Interviewer: The target is a bacterial LLM class flavin-dependent oxidoreductase: MTENASTKTLGFFTRLLEDASATERYRYALEQIEAAERLGFDSAWVAQHHFHAAEGGLPSPFLLLSAAAQRTRRIGLATGVITLPMEDAVRVAEDAAVLDELSGGRLQIGLGSGGNPASFEAFGADFAERGPAFGAKLETLETLWRGGGTAGGKRPTLPRRS

The starting design, our first reference, is an 84-residue minibinder: MVYEFMLRGNGDDDDEADPIFPPNRAKAEVYVRDDDGVEVYDVDELDDEFDDLFKSVKGVSPDQVRIIKEFIIEFDKLSKKKKR

Co-folded model of the target and the binder:
């Protein structure tokens, strides 16, 4: 590898932890993503946290990234991460497909098993079973996304009634 | 859309279990990544040691170092709490 070439990509990750109102935190994040694109970053990643702003200030990554998609043209827009065991897998597949359309194919989906028991309890999810739940829901996502054609397509679709 | 599975650990926490997104107290992180791995840099820790830190990181171009430096400056400006 030559010293003049790079094989690495640049990204940034935010948990939206500014000591500010929710409105301000969301505005800051959108401005940060725009600046990252302008400066040459390849991707921006937003975390998912619930109820406790000190852990992270954004509960709905797809919503924020949909706004970011309208203000950017090139940067990858990514979740770091969706806490899959707390989510409905069909809804995740749908929201991802919508965001991917809105961004022109720039969505990158990071998925995780989660680590906050209080959030699980509030969502009616079983924290002790988060590993198996993650696996099962990942299979559901892949099936729905294969309906968009793993061999032939790039976007998930819902299964049709046939 | 391309999906990418990011979780590889046994962790009990999104940030703790994710090798790309470890638990930390930083407002934001910059990362440099390829197929082999990721280097993660806390925005708050880059202020004073920026040039030395990246001399040991293989595959980071001078342009990429400049981009990271400019972003850290912009991030600080864009992250200031509005007092009123």
């Amino acid at each position: 590898m030559t010293e003049n070439a790079s094989t690495k990509t640049l990204g940034f990750f935010t948990r939206l932890l500014e000591d500010a109102s929710a409105t301000e935190r969301y505005r800051y994040a959108l401005e940060q993503i725009e600046a990252a694109e302008r400066l040459g970053f390849d991707s921006a990643w937003v975390a998912q946290h619930h109820f406790h702003a000190a852990e992270g200030g954004l509960p709905s990554p797809f919503l924020l990234l949909s706004a970011a998609a309208q203000r950017t043209r090139r940067i990858g827009l990514a979740t770091g991460v969706i806490t899959l065991p707390m989510e409905d897998a069909v809804r995740v597949a749908e929201d991802a497909a919508v965001l991917d359309e809105l961004s022109g194919g720039r969505l990158q989906i990071g998925l995780g098993s989660g680590g906050n028991p209080a959030s699980f309890e509030a969502f009616g999810a079983d924290f002790a079973e988060r590993g198996p739940a993650f696996g099962a829901k990942l299979e559901t996502l892949e099936t729905l996304w294969r309906g968009g054609g793993t061999a032939g397509g790039k976007r998930p679709t819902l299964p049709r009634r046939s | 859309m391309v999906y990418e599975f990011m979780l590889r650990g046994n962790g009990d926490d999104d940030d703790e279990a994710d090798p790309i997104f470890p638990p930390n107290r930083a407002k934001a992180e910059v990362y440099v990544r390829d197929d082999d791995g990721v280097e993660v840099y806390d925005v708050d820790e880059l202020d004073d040691e920026f040039d030395d830190l990246f001399k040991s990181v293989k595959g980071v171009s001078p342009d990429q170092v400049r981009i990271i430096k400019e972003f850290i400056i912009e991030f600080d400006k864009l992250s200031k709490k509005k007092k009123r």

Where do they meet?

Designer: The binder's first strand pairs with the target's backbone at Ile109, and its second along Thr9, Gly11 and Phe13. Its second helix covers a hydrophobic patch around target Leu10, Phe12, Leu39 and Phe41. All structures and binding outcomes here are computed predictions, not measurements.

Interviewer: Tell me whether changing binder glutamine 64 to asparagine gains or loses affinity.

Designer: It loses a great deal of predicted affinity. Gln64 hydrogen-bonds to target Ser6 and the Lys8 backbone, and rests against target Leu10. The shorter asparagine may not reach them, though the variant has no reliable pose to inspect.

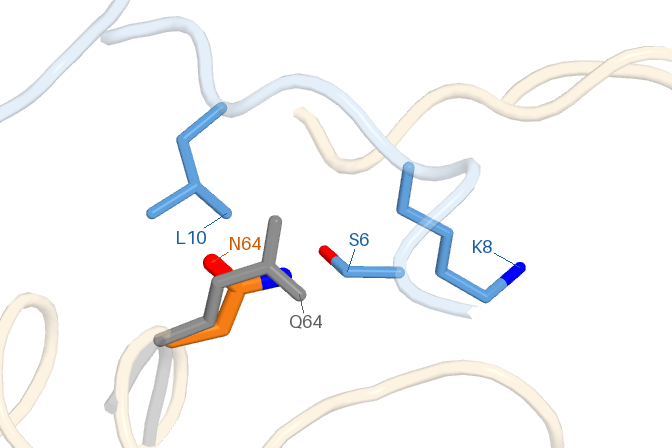
Glutamine 64 (gray) to asparagine (orange), with target Ser6, Lys8 and Leu10 (blue). In every panel, a dashed line is a polar contact in that particular model; the description keeps to bonds found in a majority of the models.

Interviewer: Is a design with valine 32 to isoleucine, glutamate 74 to arginine and lysine 82 to isoleucine going to bind worse?

Designer: Yes, far worse in prediction, with no dependable pose. In the reference, these positions contact target Lys8, Arg38 and Tyr28, respectively. Arginine could turn the salt bridge with Arg38 into repulsion, but that change isn't isolated.

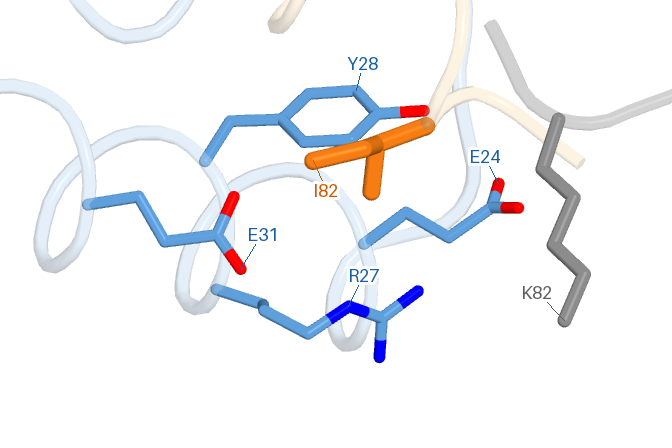
Lysine 82 to isoleucine, overlaid on the reference pose, with target Tyr28 and Glu31.

Interviewer: Is binding worse or better with phenylalanine 5 to tryptophan, isoleucine 67 to glutamate and glutamate 74 to aspartate?

Designer: Much worse, as modelled, and no convincing complex forms. Ile67 sits against target Leu10, Leu39 and Phe41, where burying a charge is probably costly. Phe5 only grazes target Ile109, but enlarging it or shortening Glu74 could also contribute.

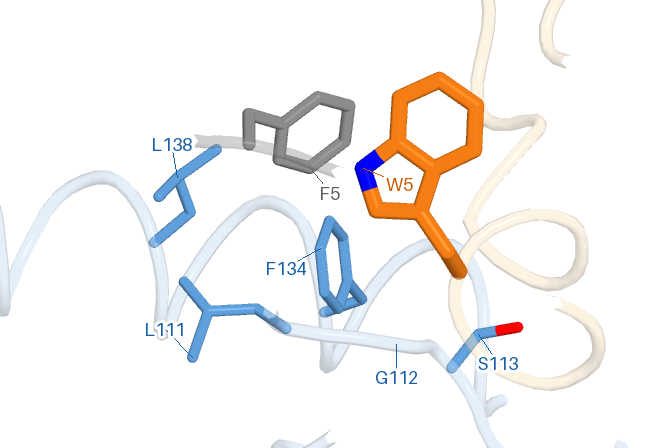
Phenylalanine 5 to tryptophan, overlaid on the reference pose, with target Leu111, Phe134 and Leu138.

Interviewer: In which direction does valine 60 to tyrosine push binding?

Designer: Downward, by prediction. Both residues lie against target Lys8, but the binder shifts, perhaps to accommodate the bulkier ring in this loop.

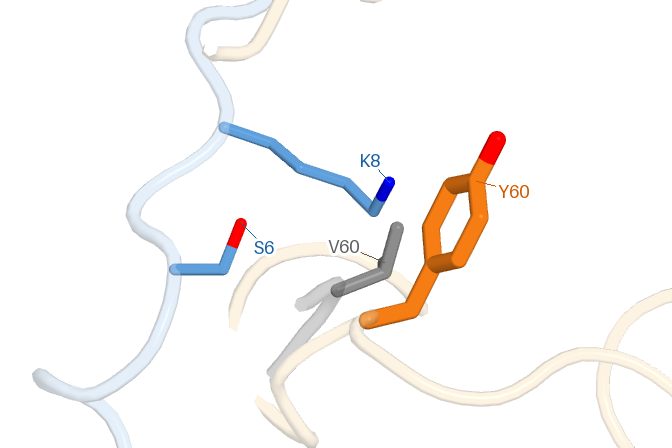
Valine 60 to tyrosine, with target Ser6 and Lys8.

Interviewer: Tell me whether affinity rises or falls with glutamate 29 to glutamine, isoleucine 68 to threonine and phenylalanine 71 to methionine.

Designer: Predicted affinity falls. Position 29 stays paired with target Phe13, but Thr68 only brushes target Leu10, Met71 lacks the ring's contact with target Ala36, and the pose moves. Poorer hydrophobic coverage is a plausible cause.

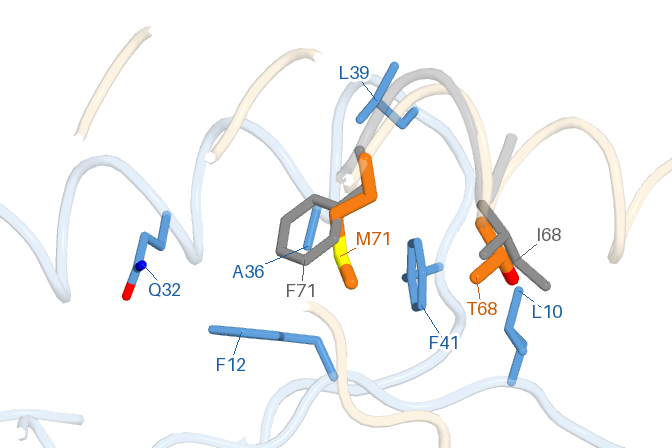
Phenylalanine 71 to methionine and isoleucine 68 to threonine, with target Leu10, Phe12, Ala36 and Phe41.

Interviewer: Is the tyrosine 31 to phenylalanine design going to bind worse?

Designer: No, it's predicted to bind far better, and becomes the reference. Removing the hydroxyl costs hydrogen bonds to target Ser43 and Trp45. The binder resettles, and this second-strand ring adds target Phe12 and Phe13 to its contacts with Gly11 and Trp45. These aromatic surroundings seem to suit a wholly nonpolar ring.

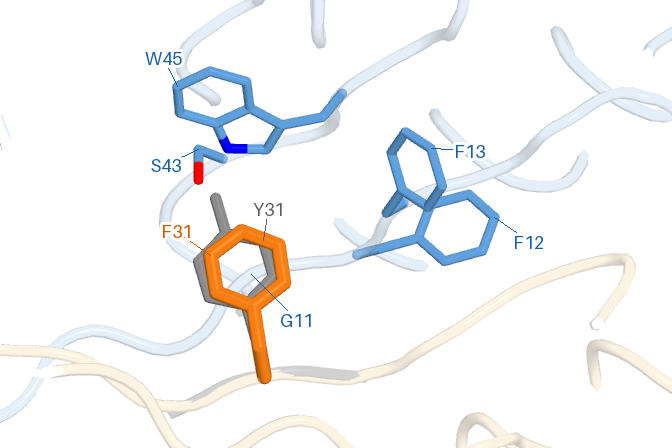
Tyrosine 31 to phenylalanine, with target Phe12, Phe13, Ser43 and Trp45.

Interviewer: Is binding worse or better with arginine 25 to lysine?

Designer: Neither; predicted binding is about unchanged, so the reference stays. This loop arginine touches target Glu55 but lies near the positively charged target Arg15. Lysine engages neither, so lost attraction and relieved repulsion may cancel.

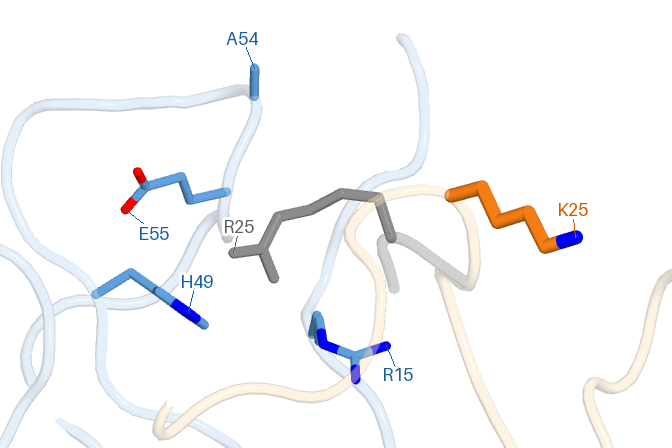
Arginine 25 to lysine, with target Arg15 and Glu55.

Interviewer: Which way does aspartate 76 to valine push binding?

Designer: Nowhere much, as computed, and it isn't kept. The pose shifts, but neither side chain at this helix position makes lasting contact with the target.

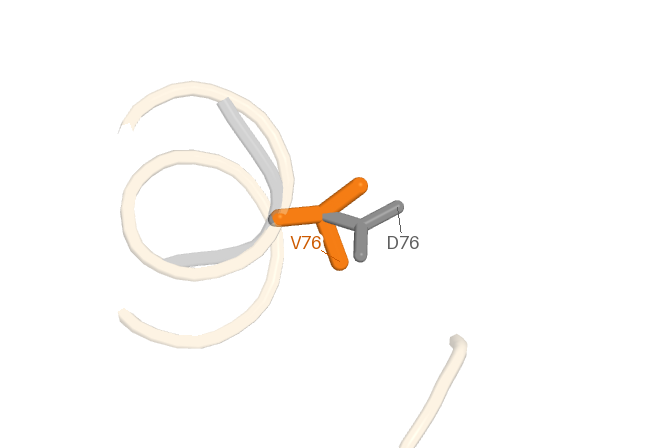
Aspartate 76 to valine, with no target residue near enough to draw.

Interviewer: Tell me whether phenylalanine 5 to aspartate gains or loses affinity.

Designer: Neither; expected affinity is about level, and Phe5 stays. In this reference its ring contacts target Leu111, Leu138, Glu142 and Arg155, whereas aspartate merely skims Leu111. The contacts don't explain why that loss is tolerated.

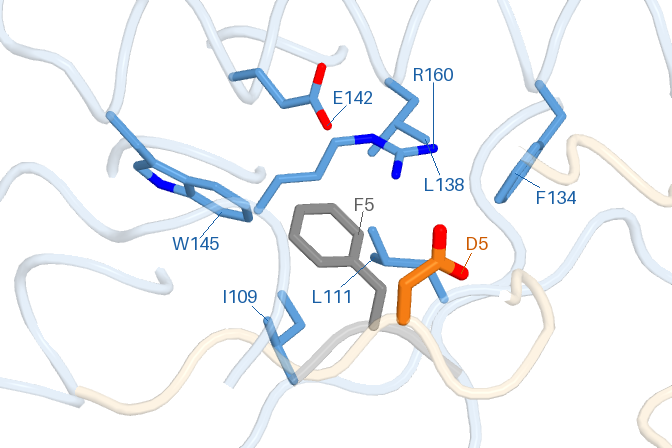
Phenylalanine 5 to aspartate, with target Leu111, Leu138 and Glu142.

Interviewer: Is the arginine 25 to histidine design going to bind worse?

Designer: No, about equally in prediction, so the reference holds. Histidine only glances off target Arg15, Leu17 and Ala54. As with lysine, the result suggests this position contributes little overall.

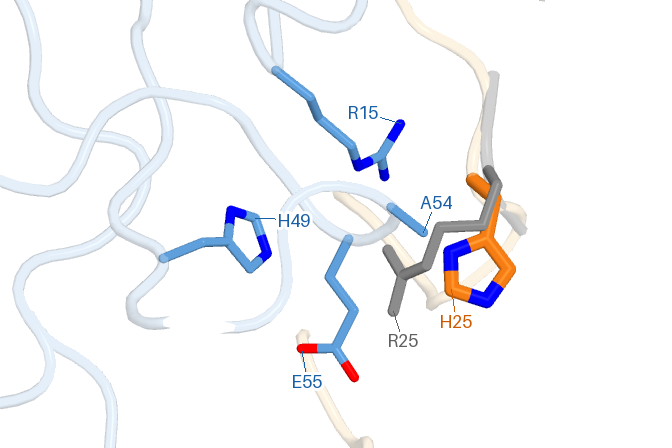
Arginine 25 to histidine, with target Arg15, Ala54 and Glu55.

Interviewer: Is binding worse or better with glutamate 4 to tyrosine, proline 23 to leucine and alanine 28 to asparagine?

Designer: Better, as modelled, and all three enter the reference. Where Glu4 makes only faint contact, Tyr4 lies against target Trp45, hydrogen-bonds to Gln108 and pairs with the Ile109 and Leu111 backbone. Leu23, unlike proline, covers target Phe13 and Trp45. Asn28 trades alanine's packing against target Phe12 and Thr14 for hydrogen bonds to Thr14 and Glu18. Any of these could account for the gain.

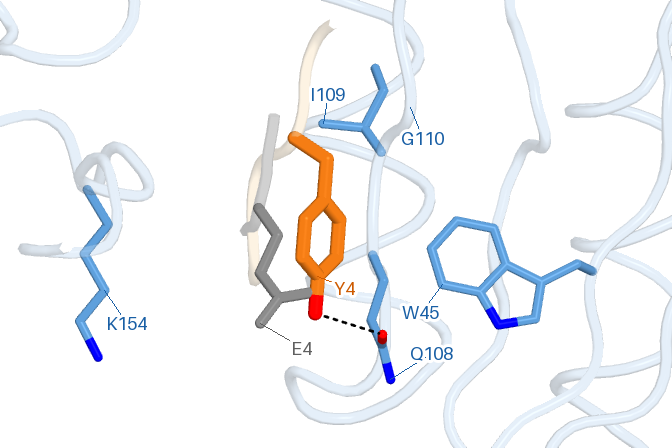
Glutamate 4 to tyrosine, with target Trp45, Gln108 and Ile109.

Interviewer: In which direction do methionine 6 to glutamate, valine 32 to leucine and serine 79 to leucine push binding?

Designer: Predicted binding roughly stays put, and none is kept. Position 6 loses target Val81 and its backbone pairing with Leu111. Leu32 adds target Leu10, while Leu79 exchanges a hydrogen bond to target Gln32 for contact with Tyr28. Gains may offset losses.

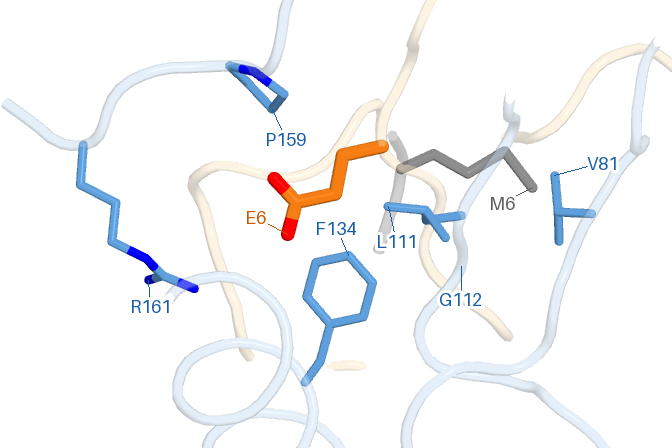
Methionine 6 to glutamate, with target Val81, Leu111 and Phe134.

Interviewer: Tell me whether phenylalanine 71 to lysine gains or loses affinity.

Designer: It loses heavily in prediction, leaving no trustworthy pose. Phe71 nestles among target Phe12, Ala35, Ala36, Leu39 and Phe41, a nonpolar pocket that probably cannot accommodate lysine's charge.

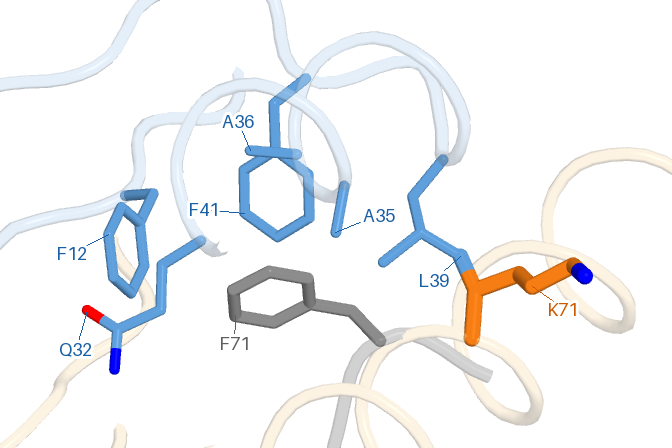
Phenylalanine 71 to lysine, with target Phe12, Ala35, Ala36, Leu39 and Phe41.

Interviewer: Is a design with phenylalanine 5 to methionine, phenylalanine 71 to valine and glutamate 74 to glutamine going to bind worse?

Designer: Yes, computed binding is far worse. Met5 retains target Phe134 and Leu138, but the pose shifts, small Val71 loses the pocket, and neutral Gln74 loses the salt bridge to target Arg38. The helix changes are the likelier cause, though neither is isolated.

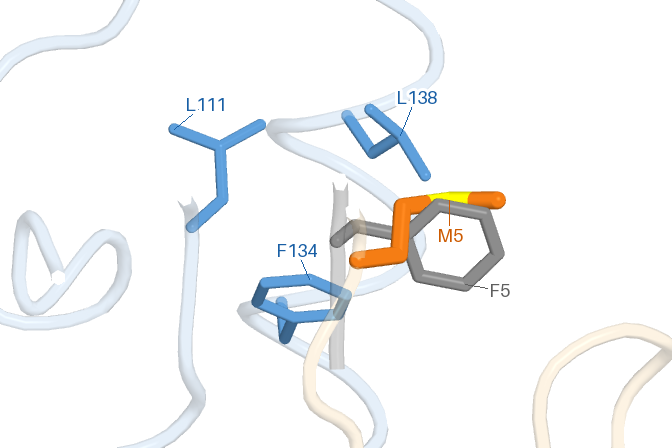
Phenylalanine 5 to methionine, with target Leu111, Phe134 and Leu138.

Interviewer: Is binding worse or better with asparagine 10 to leucine, asparagine 28 to glutamine and phenylalanine 75 to methionine?

Designer: Worse, by prediction. Leu10 leans more fully on target Arg130, and Met75 retains target Phe12 and Gln32. Gln28 still hydrogen-bonds to target Glu18, but no longer to Thr14. Binder Asn24 also loses its packing against target Phe13 and its hydrogen bond to Arg15. Those losses may matter, but no single change can be blamed.

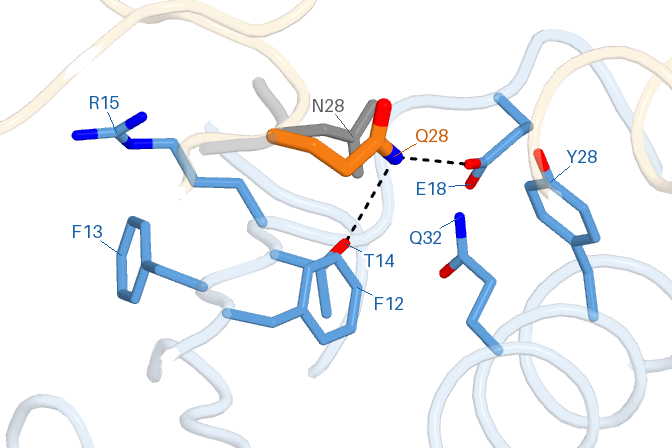
Asparagine 28 to glutamine, with target Phe12, Thr14 and Glu18.

Interviewer: Which design is best overall?

Designer: The one combining tyrosine 31 to phenylalanine, glutamate 4 to tyrosine, proline 23 to leucine and alanine 28 to asparagine. It has a confidently modelled interface and far better predicted binding than the start: MVYYFMLRGNGDDDDEADPIFPLNRAKNEVFVRDDDGVEVYDVDELDDEFDDLFKSVKGVSPDQVRIIKEFIIEFDKLSKKKKR

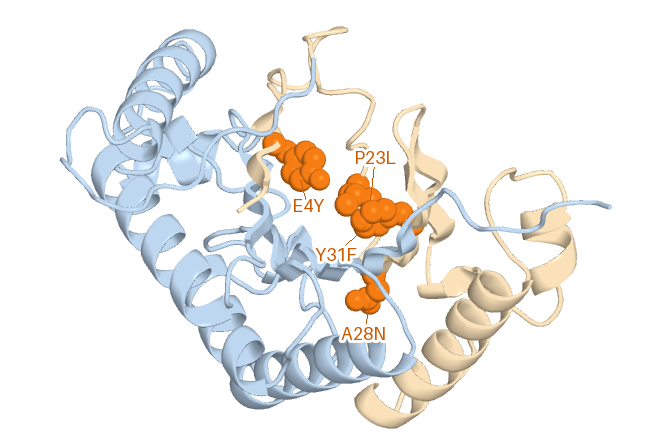
The final complex, with the target pale blue, the binder pale orange and changed side chains as orange spheres.

Interviewer: What does this target want from a binder?

Designer: The predictions favor two binder strands pairing with the target's backbone, plus a helix covering its hydrophobic patch. Beside target Trp45, they prefer phenylalanine to tyrosine at binder position 31. Aromatic Tyr4, nonpolar Leu23 and hydrogen-bonding Asn28 are favored as a group.

On the binder's helix, they favor glutamine's reach at 64 and a large hydrophobic ring at 71. Combined changes also suggest keeping isoleucines at 67 and 68, and glutamate at 74 opposite target Arg38. They argue against charge in the hydrophobic patch, a shorter side chain at 64 and a bulky ring at 60. Binder positions 25 and 76 appear tolerant, and position 5 accepts aspartate, but those substitutions bring no predicted gain.